This review covers a designed minibinder of 80 residues, built against TsaE, the tRNA threonylcarbamoyladenosine biosynthesis protein, from Coriobacteriales. TsaE is an ATPase that helps bacteria make a modified base found in many of their tRNAs. The sequence used here may be only one domain of the protein.

Target sequence: MDGLTRTGEGRYASTSAEATQALGELLGALLGEGDLVILTGDLGAGKTQLTKGVARALGCTDDVTSPTFNIMAVHRGETLDLYHFDLYRLDNADQLGDAGVLDVAGVEGASLVEWGEAFADDLGDERLDVAISRAPVEGGAEPARTVEVRGAGVRGAELAAALDAAVAGSVG

Starting binder sequence: PPYERLSRAEREELKRLRGEQLARVEDKGAQRVVYRIFKAARRAIRAFELLKQYQGIPLSPEEIQRLLDRVNALVDEAHR

Structure prediction before any mutation:
């Protein structure tokens, strides 16, 4: 897996958009109905690149861009639909209900939620938390990314362990 | 073995029961707890069966919170 390395349990480094998408592909292959993933990271950290990888693994053919304005986008997959959320513009938890997020997130298909960390308890106790951050750039190369993955609840722990095993098997 | 999963018919019934409870709850905070309850119950048949016993029963926000605790306990039990 070019550009993707395992730096510890649940910790990875990515040196390109393609490597971030490859991590997303490994994750997407593990997702099932009702799974919830919360993506944390600043603008441009790679949350949408990871989501593109997940969509590819699910057989989604639509373009994947963050639904910042519309809050939710649905991508039909071969066996599992991808629900992609961006909660950046929400100010409080009441707006989750008003926007229809709670009807779907963690219930229908697989959910990937950008900017959802402030609402994690309302979104679901069983989830995968994925944090992507930029590393300082030395020598002018494309910026590296650090990815930290933690599972919450039983299903979240299963996903985190399965992803870690998949990454370990891919980088060698 | 993995935790017990609801059938498609059971998941559809769970969504219907969720809608009925949401219609009885005006407090938005309590509504969010109802969503959490019904999401958790997808992972344990015993929790689904418990929620069927509450069909048609109005619940206060405090009772809804206690129901979440019971559902989570059943989910934890199912995953042991």
């Amino acid at each position: 897996m070019d550009g993707l390395t395992r730096t510890g349990e649940g910790r990875y480094a990515s040196t390109s958009a393609e490597a971030t998408q490859a991590l997303g592909e490994l994750l997407g292959a593990l997702l099932g109905e009702g799974d919830l993933v919360i993506l944390t990271g600043d603008l441009g950290a790679g949350k949408t690149q990871l989501t593109k990888g997940v969509a590819r693994a699910l057989g989604c053919t639509d373009d994947v861009t963050s639904p910042t304005f519309n809050i939710m986008a649905v991508h039909r997959g071969e066996t599992l639909d991808l629900y992609h959320f961006d909660l950046y513009r929400l100010d409080n938890a009441d707006q989750l209900g008003d926007a229809g997020v709670l009807d779907v997130a963690g219930v229908e298909g697989a959910s990937l939620v950008e900017w959802g960390e402030a609402f994690a308890d309302d979104l679901g106790d069983e989830r995968l938390d994925v944090a992507i951050s930029r590393a300082p750039v030395e020598g002018g190369a494309e910026p590296a990314r650090t990815v930290e993955v933690r599972g919450a609840g039983v299903r979240g722990a299963e996903l985190a362990a399965a992803l870690d095993a998949a990454v370990a098997g891919s980088v060698g | 073995p993995p935790y017990e999963r609801l059938s498609r018919a059971e998941r559809e019934e769970l969504k219907r029961l969720r809608g009925e409870q949401l219609a009885r709850v005006e407090d938005k905070g309590a509504q969010r707890v109802v969503y959490r309850i019904f999401k958790a119950a997808r992972r344990a048949i015993r929790a689904f069966e418990l929620l069927k016993q509450y069909q048609g029963i109005p619940l206060s926000p405090e009772e809804i919170q206690r129901l979440l605790d019971r559902v989570n306990a059943l989910v934890d039990e199912a995953h042991r």

The site on the target is strongly acidic. Its helices present D94, D98, D103, D121, D122 and E158, and its loops add E33, D35, E108, D125 and E126. Among these charges lie small nonpolar patches at A93, L102, A105, V107, L123 and V154, and one basic residue, R155. The starting binder faces this surface mostly with helix 2, supported by helix 1, helix 4 and the N-terminal loop.

Both the structures and the outcomes below are computed, not measured, and whether any of these designs really binds is unknown. Each round applies its changes to the best design so far, called the reference.

## Round 1: R5Q, K39P, R43Q

Grafting R5Q, K39P and R43Q onto the reference is predicted to loosen its grip on the target by a large margin. The reference stays as it is. In it, the binder's K39, on helix 2, hydrogen-bonds to the backbone of A105 and L123 and rests against G106 and V107. R43, on the same helix, forms a salt bridge with D35 and lies against E126 and R155. R5, in the N-terminal loop, sits near R155, which carries the same charge. The variant has no reliable predicted placement, so its own contacts can't be read. A likely factor is the proline, which fits poorly inside a helix.

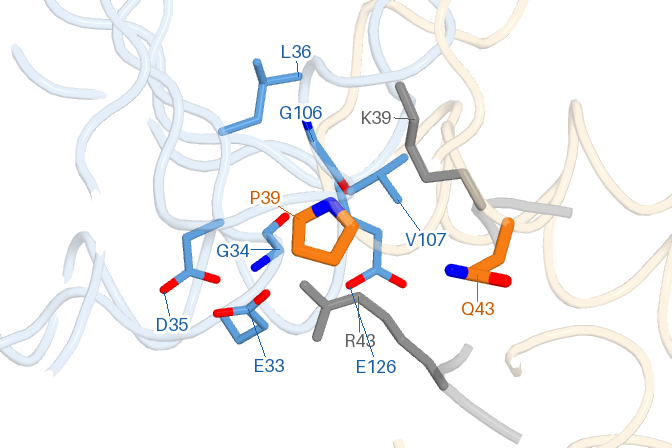
K39P and R43Q laid onto the earlier design's pose, old side chains gray, new ones orange and target residues blue, including E33, D35, V107 and E126. Here and below, any dashes link polar atoms that lie close in one sampled model; the text follows the consensus of the predictions, so the two can differ.

## Round 2: Y35L, R36Y, H79V

Change: Y35L, R36Y and H79V. Predicted effect on the binder's hold on the target: much looser. The reference is kept. Y35 and R36 are neighbors on helix 2. Y35 lies against L102 and D103 and hydrogen-bonds to D103, while R36 hydrogen-bonds to the backbone of D121 and forms a salt bridge with D125. On helix 4, H79 touches V154. The model can't place the variant with confidence. Leucine can't make a side-chain hydrogen bond and tyrosine carries no positive charge, which may be why this acidic stretch suits them badly.

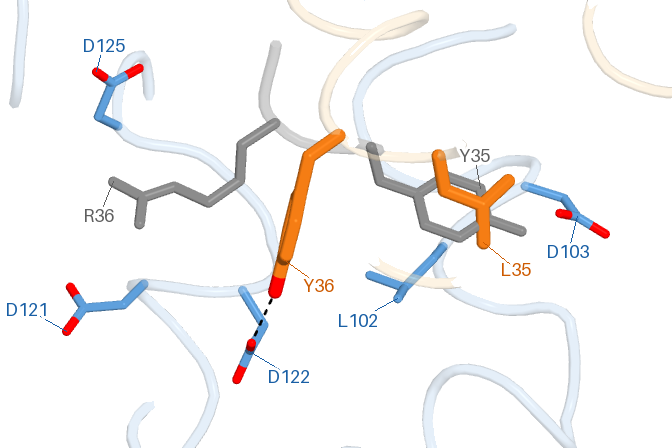
Y35L and R36Y beside target residues L102, D103, D121, D122 and D125.

## Round 3: K28L, R42Y, N72I

In the K28L, R42Y, N72I variant, the bond with the target is predicted to be far weaker than in the reference, which carries on unaltered. K28, on helix 2, forms a salt bridge with D98 and lies along D94. R42, further along that helix, hydrogen-bonds to the backbone of V107. N72, on helix 4, has only slight contact with D125. No trustworthy pose emerges for the variant. K28L removes a positive charge that faces two aspartates, a plausible contributor, though the round can't separate it from the other changes.

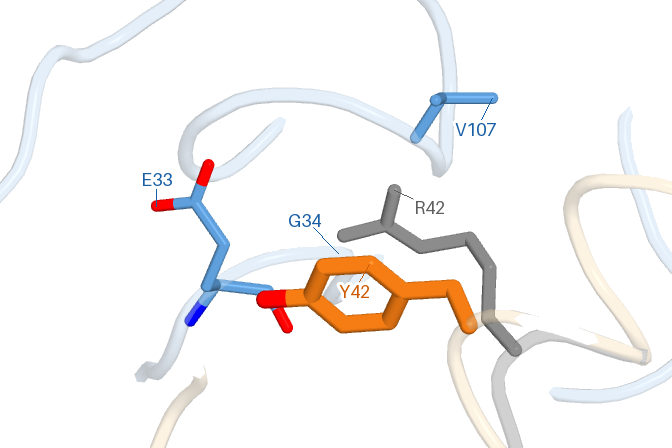
R42Y beside target residues E33, G34 and V107.

## Round 4: K39L, R43H, H79Y

If K39L, R43H and H79Y are introduced, the predicted verdict for binding is a severe impairment. The reference remains in place. K39 again gives up its hydrogen bonds to the backbone of A105 and L123, R43 its salt bridge with D35, and H79 its contact with V154. What replaces them is unknown, because the variant's position on the target is uncertain. Leucine is close to lysine in bulk but has no polar group, so the loss of hydrogen bonding at 39 is one probable reason.

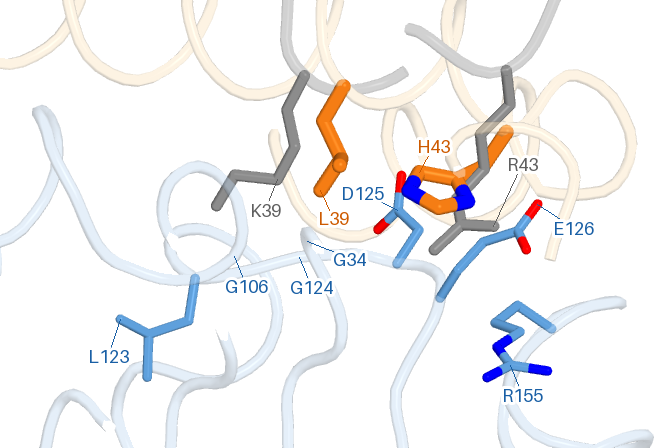
K39L and R43H laid onto the earlier design's pose, near target residues G106, L123, D125, E126 and R155.

## Round 5: A40L, R43Y, L68Y

Together, A40L, R43Y and L68Y are likely a large improvement, as the model predicts it. All three are carried into the new reference. Positions 40, on helix 2, and 68, on helix 4, have no steady contact with the target beforehand. L40 now rests on D125 and E126, and Y68 both lies against D125 and hydrogen-bonds to it. Y43 loses the salt bridge with D35 but stays against E126 and R155. Elsewhere, R5 gains a salt bridge with E158, K15 touches V107, and R42 moves its hydrogen bond from the backbone of V107 to that of G106. The gain perhaps comes from larger side chains reaching the target where smaller or idle ones did not, but no single change can be credited.

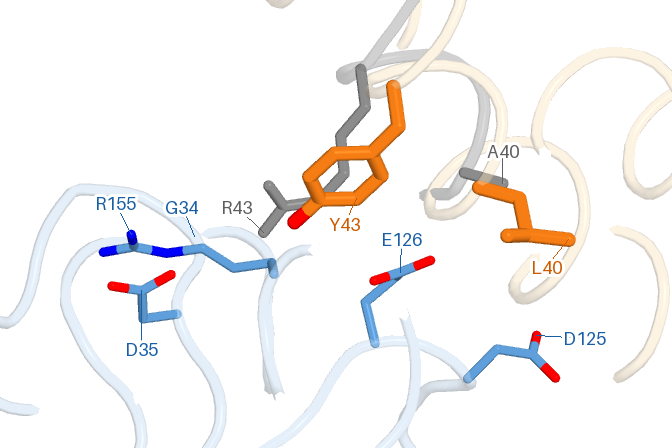
A40L and R43Y beside target residues G34, D35, D125, E126 and R155.

## Round 6: Y3I, A44S, Y54L

Grafting Y3I, A44S and Y54L onto the reference is predicted to improve its grip on the target. All three join the reference. Position 3 lies in the N-terminal loop, where Y3 rests on V154 and E158. I3 keeps both neighbors and also reaches R155. Positions 44, in a loop, and 54, on helix 3, have no steady contact with the target before or after. A nonpolar isoleucine is a natural match for V154, which may account for part of the gain, though the other changes could contribute indirectly.

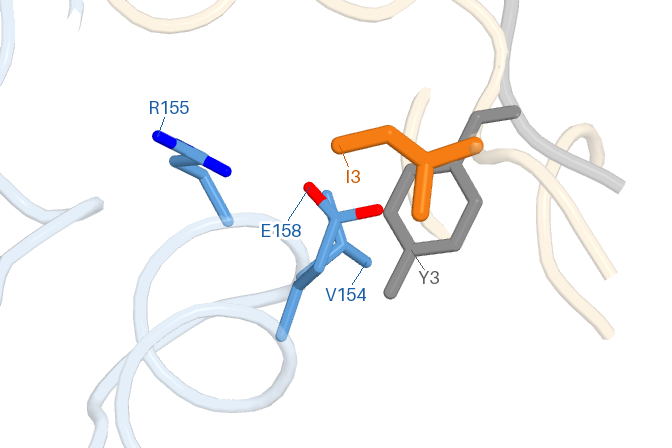
Y3I beside target residues V154, R155 and E158.

## Round 7: R18I, K39Y, R42M

Change: R18I, K39Y and R42M. Predicted effect on the binder's hold on the target: much looser. The reference is retained. On helix 1, R18 forms a salt bridge with D103. On helix 2, K39 hydrogen-bonds to the backbone of A105 and L123, and R42 to that of G106. The variant can't be positioned dependably. All three changes strip positive charge from a binder facing an acidic surface, which probably counts against them as a group.

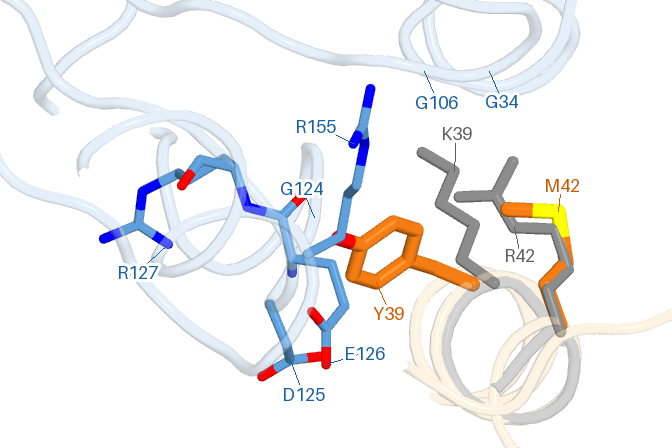
K39Y and R42M laid onto the earlier design's pose, near target residues G34, G106, D125, E126 and R155.

## Round 8: R11Q, K28L, Y43E

In the R11Q, K28L, Y43E variant, the bond with the target is predicted to be far weaker than in the reference, which is left alone. Y43 lies against E126, V154 and R155. K28 holds its salt bridge with D98, and R11, on helix 1, is only marginally in contact with E33. The new side chains can't be located with any certainty. A glutamate at 43 could attract R155, but it also brings negative charge close to E126, and K28L again removes a positive charge near D94 and D98. That shift in charge is a reasonable suspect.

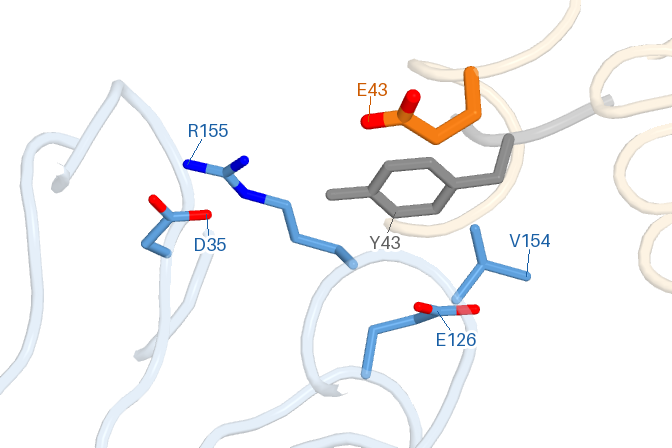
Y43E beside target residues D35, E126, V154 and R155.

## Round 9: I3Y, L40R, D69E

If I3Y, L40R and D69E are introduced, the predicted verdict for binding is an impairment, a plain one rather than a collapse. The reference does not change. Here the variant has a readable pose. Y3, the residue the starting binder has at this position, touches the same V154, R155 and E158 as I3. R40 stays against D125 and E126 and even adds a salt bridge with E126. Position 69, on helix 4, has no steady contact either way. The listed contacts therefore don't explain the loss, and an added salt bridge evidently doesn't guarantee a better prediction.

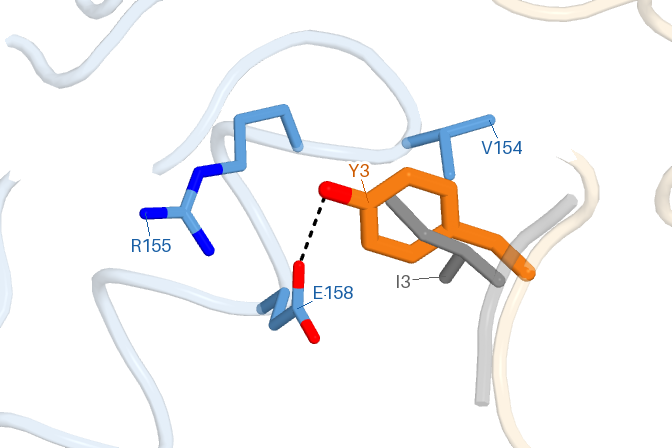
I3Y beside target residues V154, R155 and E158.

## Round 10: I3R, R32A, Y68R

The set I3R, R32A and Y68R is likely a serious setback, according to the prediction. None of it is kept. R32, on helix 2, forms salt bridges with D94 and D122 and lies against A93 and L102. I3 rests on V154, R155 and E158, and Y68 hydrogen-bonds to D125. The variant yields no dependable pose. Alanine is too short and uncharged to replace R32 between two aspartates, a probable but unproven cause.

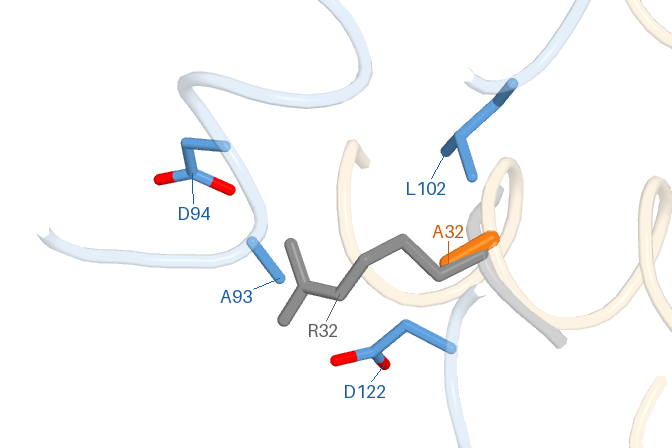
R32A beside target residues A93, D94, L102 and D122.

## Round 11: R5H, R32K, R36E

Grafting R5H, R32K and R36E onto the reference is predicted to loosen its grip on the target by a wide margin. The reference holds. R36 forms a salt bridge with D125, hydrogen-bonds to the backbone of D121 and touches D122. R32 bridges D94 and D122, and R5 pairs with E158 while sitting near R155. The variant's placement is unresolved. R36E puts a negative charge among D121, D122 and D125, so repulsion is a likely contributor.

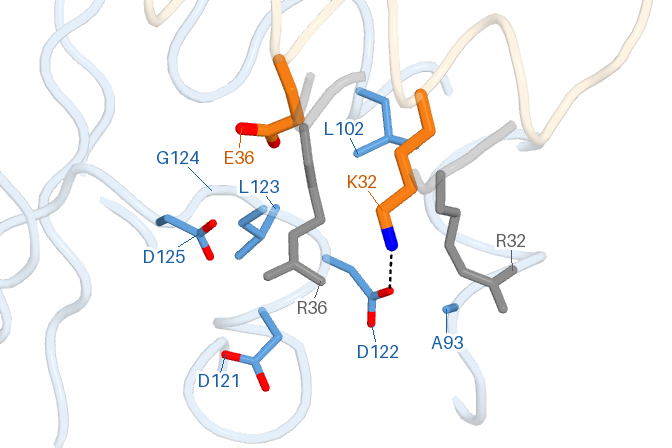
R32K and R36E beside target residues A93, L102, D121, D122 and D125.

## Round 12: K28Q, R32K, Y35I

Change: K28Q, R32K and Y35I. Predicted effect on the binder's hold on the target: much looser. The reference stands. K28 gives up its salt bridge with D98, Y35 its hydrogen bond to D103, and R32 is replaced by a residue of the same charge but different shape. The model is unsure where the variant sits. Glutamine is polar but uncharged and isoleucine can't hydrogen-bond through its side chain, so both probably serve these aspartates less well. The part played by R32K remains open.

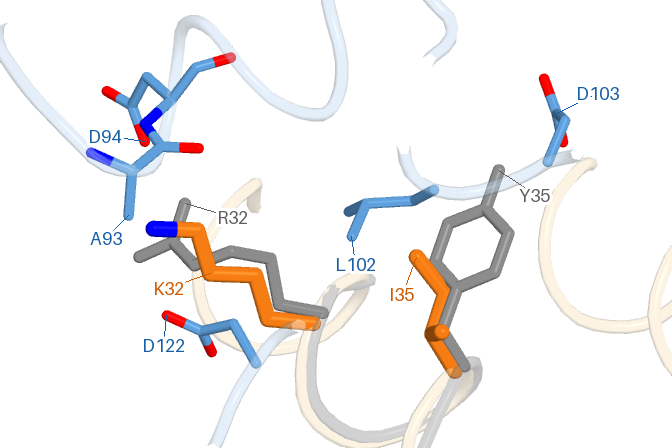
R32K and Y35I laid onto the earlier design's pose, near target residues A93, D94, L102, D103 and D122.

## Round 13: P1S, R5Q, Q53E

In the P1S, R5Q, Q53E variant, the bond with the target is predicted to be stronger than in the reference. These changes are carried forward. R5 has a salt bridge with E158 but also crowds R155, and Q5 has no steady contact at all. S1, in the same loop, grazes E158, while position 53, on helix 3, stays clear of the target. R11 gains a hydrogen bond to the backbone of E33. Relief from the repulsion between R5 and R155 may outweigh the lost salt bridge, but the round doesn't isolate that effect.

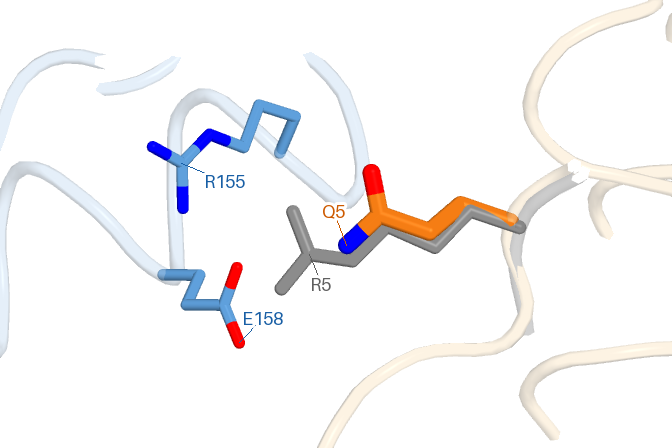
R5Q beside target residues R155 and E158.

## Round 14: R18N, R32W, R42Q

If R18N, R32W and R42Q are introduced, the predicted verdict for binding is a severe impairment. The reference is unchanged. R18 loses its salt bridge with D103, R32 its salt bridges with D94 and D122, and R42 its hydrogen bond to the backbone of G106. The variant's own contacts remain unknown for want of a firm pose. Tryptophan could cover A93 and L102, but it has no charge to offer the aspartates beside them, which may be the larger cost.

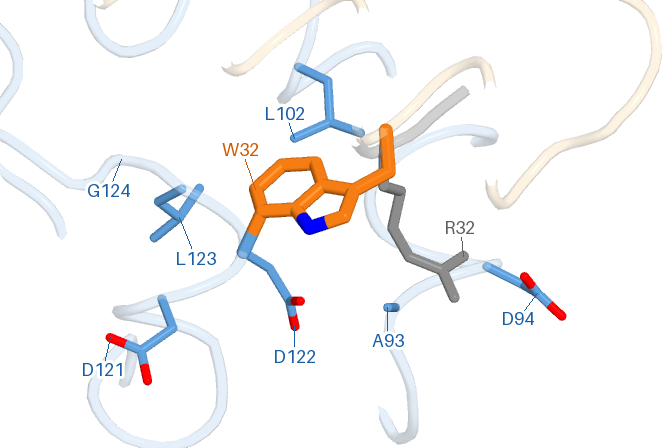
R32W beside target residues A93, D94, L102, D121 and D122.

## Round 15: S1V, R11I, L40I

The set S1V, R11I and L40I is likely a major setback, as predicted. The reference keeps S1, R11 and L40. This time the pose is readable. I11 has no steady contact, so R11's hydrogen bond to the backbone of E33 disappears. R42 takes up a bond there instead and leaves the backbone of G106. I40 still touches D125 but no longer E126, and V1 grazes E158 just as S1 does. Isoleucine can't replace arginine's hydrogen bond, a plausible part of the loss, though these modest shifts hardly explain its size.

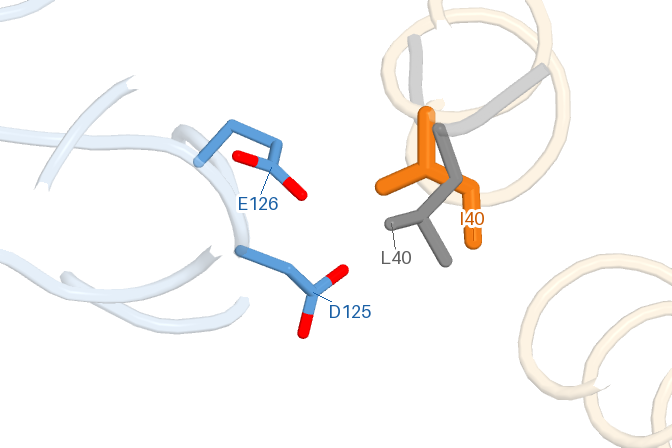
L40I beside target residues D125 and E126.

## Round 16: K15R, R18K, R42L

Grafting K15R, R18K and R42L onto the reference is predicted to loosen its grip on the target severely. The reference persists. R15, on helix 1, keeps the salt bridge with E108 but leaves V107. K18 has only faint contact with D103, where R18 forms a salt bridge. L42 hardly meets G106 and loses the hydrogen bond to its backbone. Keeping the charge at 15 and 18 doesn't rescue the group. Leucine's lack of a polar group at 42 is one likely reason.

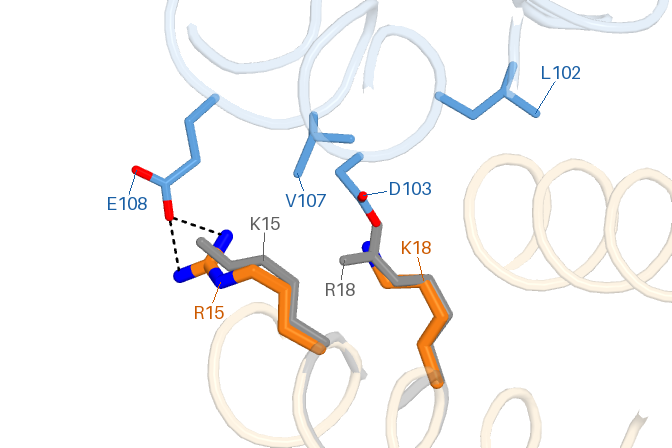
K15R and R18K beside target residues L102, D103, V107 and E108.

## Round 17: R11Y, K39T, Y68N

Change: R11Y, K39T and Y68N. Predicted effect on the binder's hold on the target: much looser. The reference is preserved. R11 gives up its hydrogen bond to the backbone of E33, K39 its bonds to the backbone of A105 and L123, and Y68 its hydrogen bond to D125. The variant can't be placed reliably. Threonine and asparagine are both polar but shorter than the residues they replace, so reach may be what is missing.

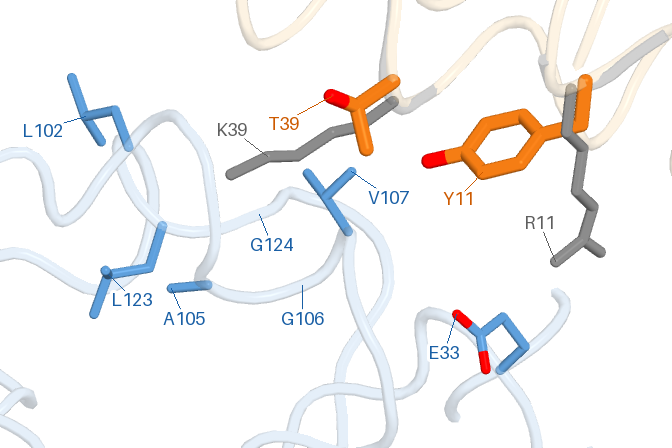
R11Y and K39T laid onto the earlier design's pose, near target residues E33, A105, G106, V107 and L123.

## Round 18: K15E, R32T, K39L

In the K15E, R32T, K39L variant, the bond with the target is predicted to be far weaker than in the reference, which stays as it is. K15 forms a salt bridge with E108 and touches V107, R32 pairs with D94 and D122, and K39 hydrogen-bonds to the backbone of A105 and L123. The variant has no settled position. E15 would set negative against negative at E108, while T32 and L39 also give up positive charge, so a poorer electrostatic match is the likeliest reading.

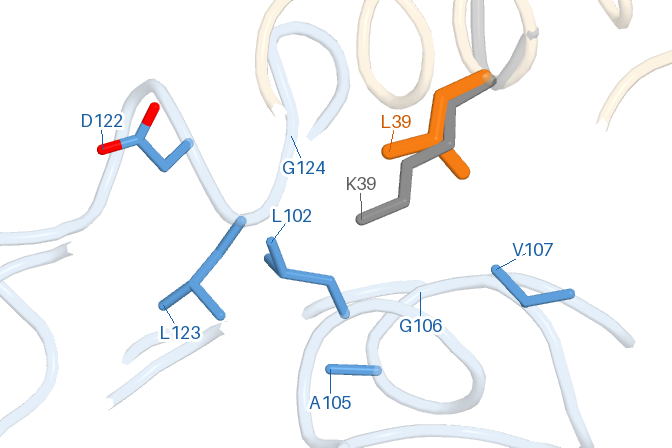
K39L laid onto the earlier design's pose, near target residues A105, G106, V107, D122 and L123.

## The best design

The best design is the reference set in round 13. It differs from the starting binder by P1S, Y3I, R5Q, A40L, R43Y, A44S, Q53E, Y54L and L68Y. It is predicted to bind far better than the start, and its modelled interface is a confident one.

Final binder sequence: SPIEQLSRAEREELKRLRGEQLARVEDKGAQRVVYRIFKLARYSIRAFELLKELQGIPLSPEEIQRLYDRVNALVDEAHR

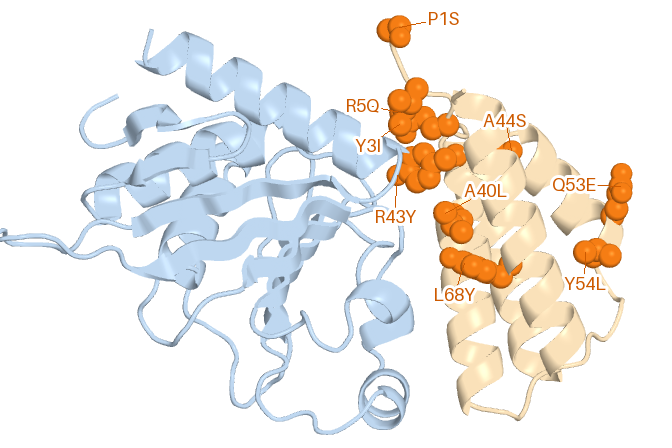
The whole final complex, with the target in pale blue, the binder in pale orange and the side chains that differ from the start as orange spheres.

## What this target wants from a binder

The predictions favor a basic helix 2 laid against the acidic surface. K28 faces D94 and D98, R32 faces D94 and D122, and R36 faces D121, D122 and D125. K39 and R42 reach the backbone around A105, G106 and L123. Every replacement tried at these positions belongs to a losing group, including R32K, which keeps the charge. Y35 also appears worth keeping, for its contact with L102 and its hydrogen bond to D103. On helix 1, K15 and R18 answer E108 and D103, and even swaps between lysine and arginine fall in a losing group there. R11 seems best left alone too.

Around this core, the predictions favor filling the edges: leucine at 40 and tyrosine at 43 and 68, with isoleucine at 3 against V154. Position 5 does well with an uncharged glutamine near R155, although the same change also appears in a losing group. H79 beside V154 has no better replacement so far.

The things to avoid are acidic residues facing the target's own acids, nonpolar or shortened replacements for the basic residues of helix 2, and proline within that helix. Since every round combines changes, these are leanings for each position rather than proofs. The most useful next step is to test the changes at 3, 5, 40, 43 and 68 one at a time.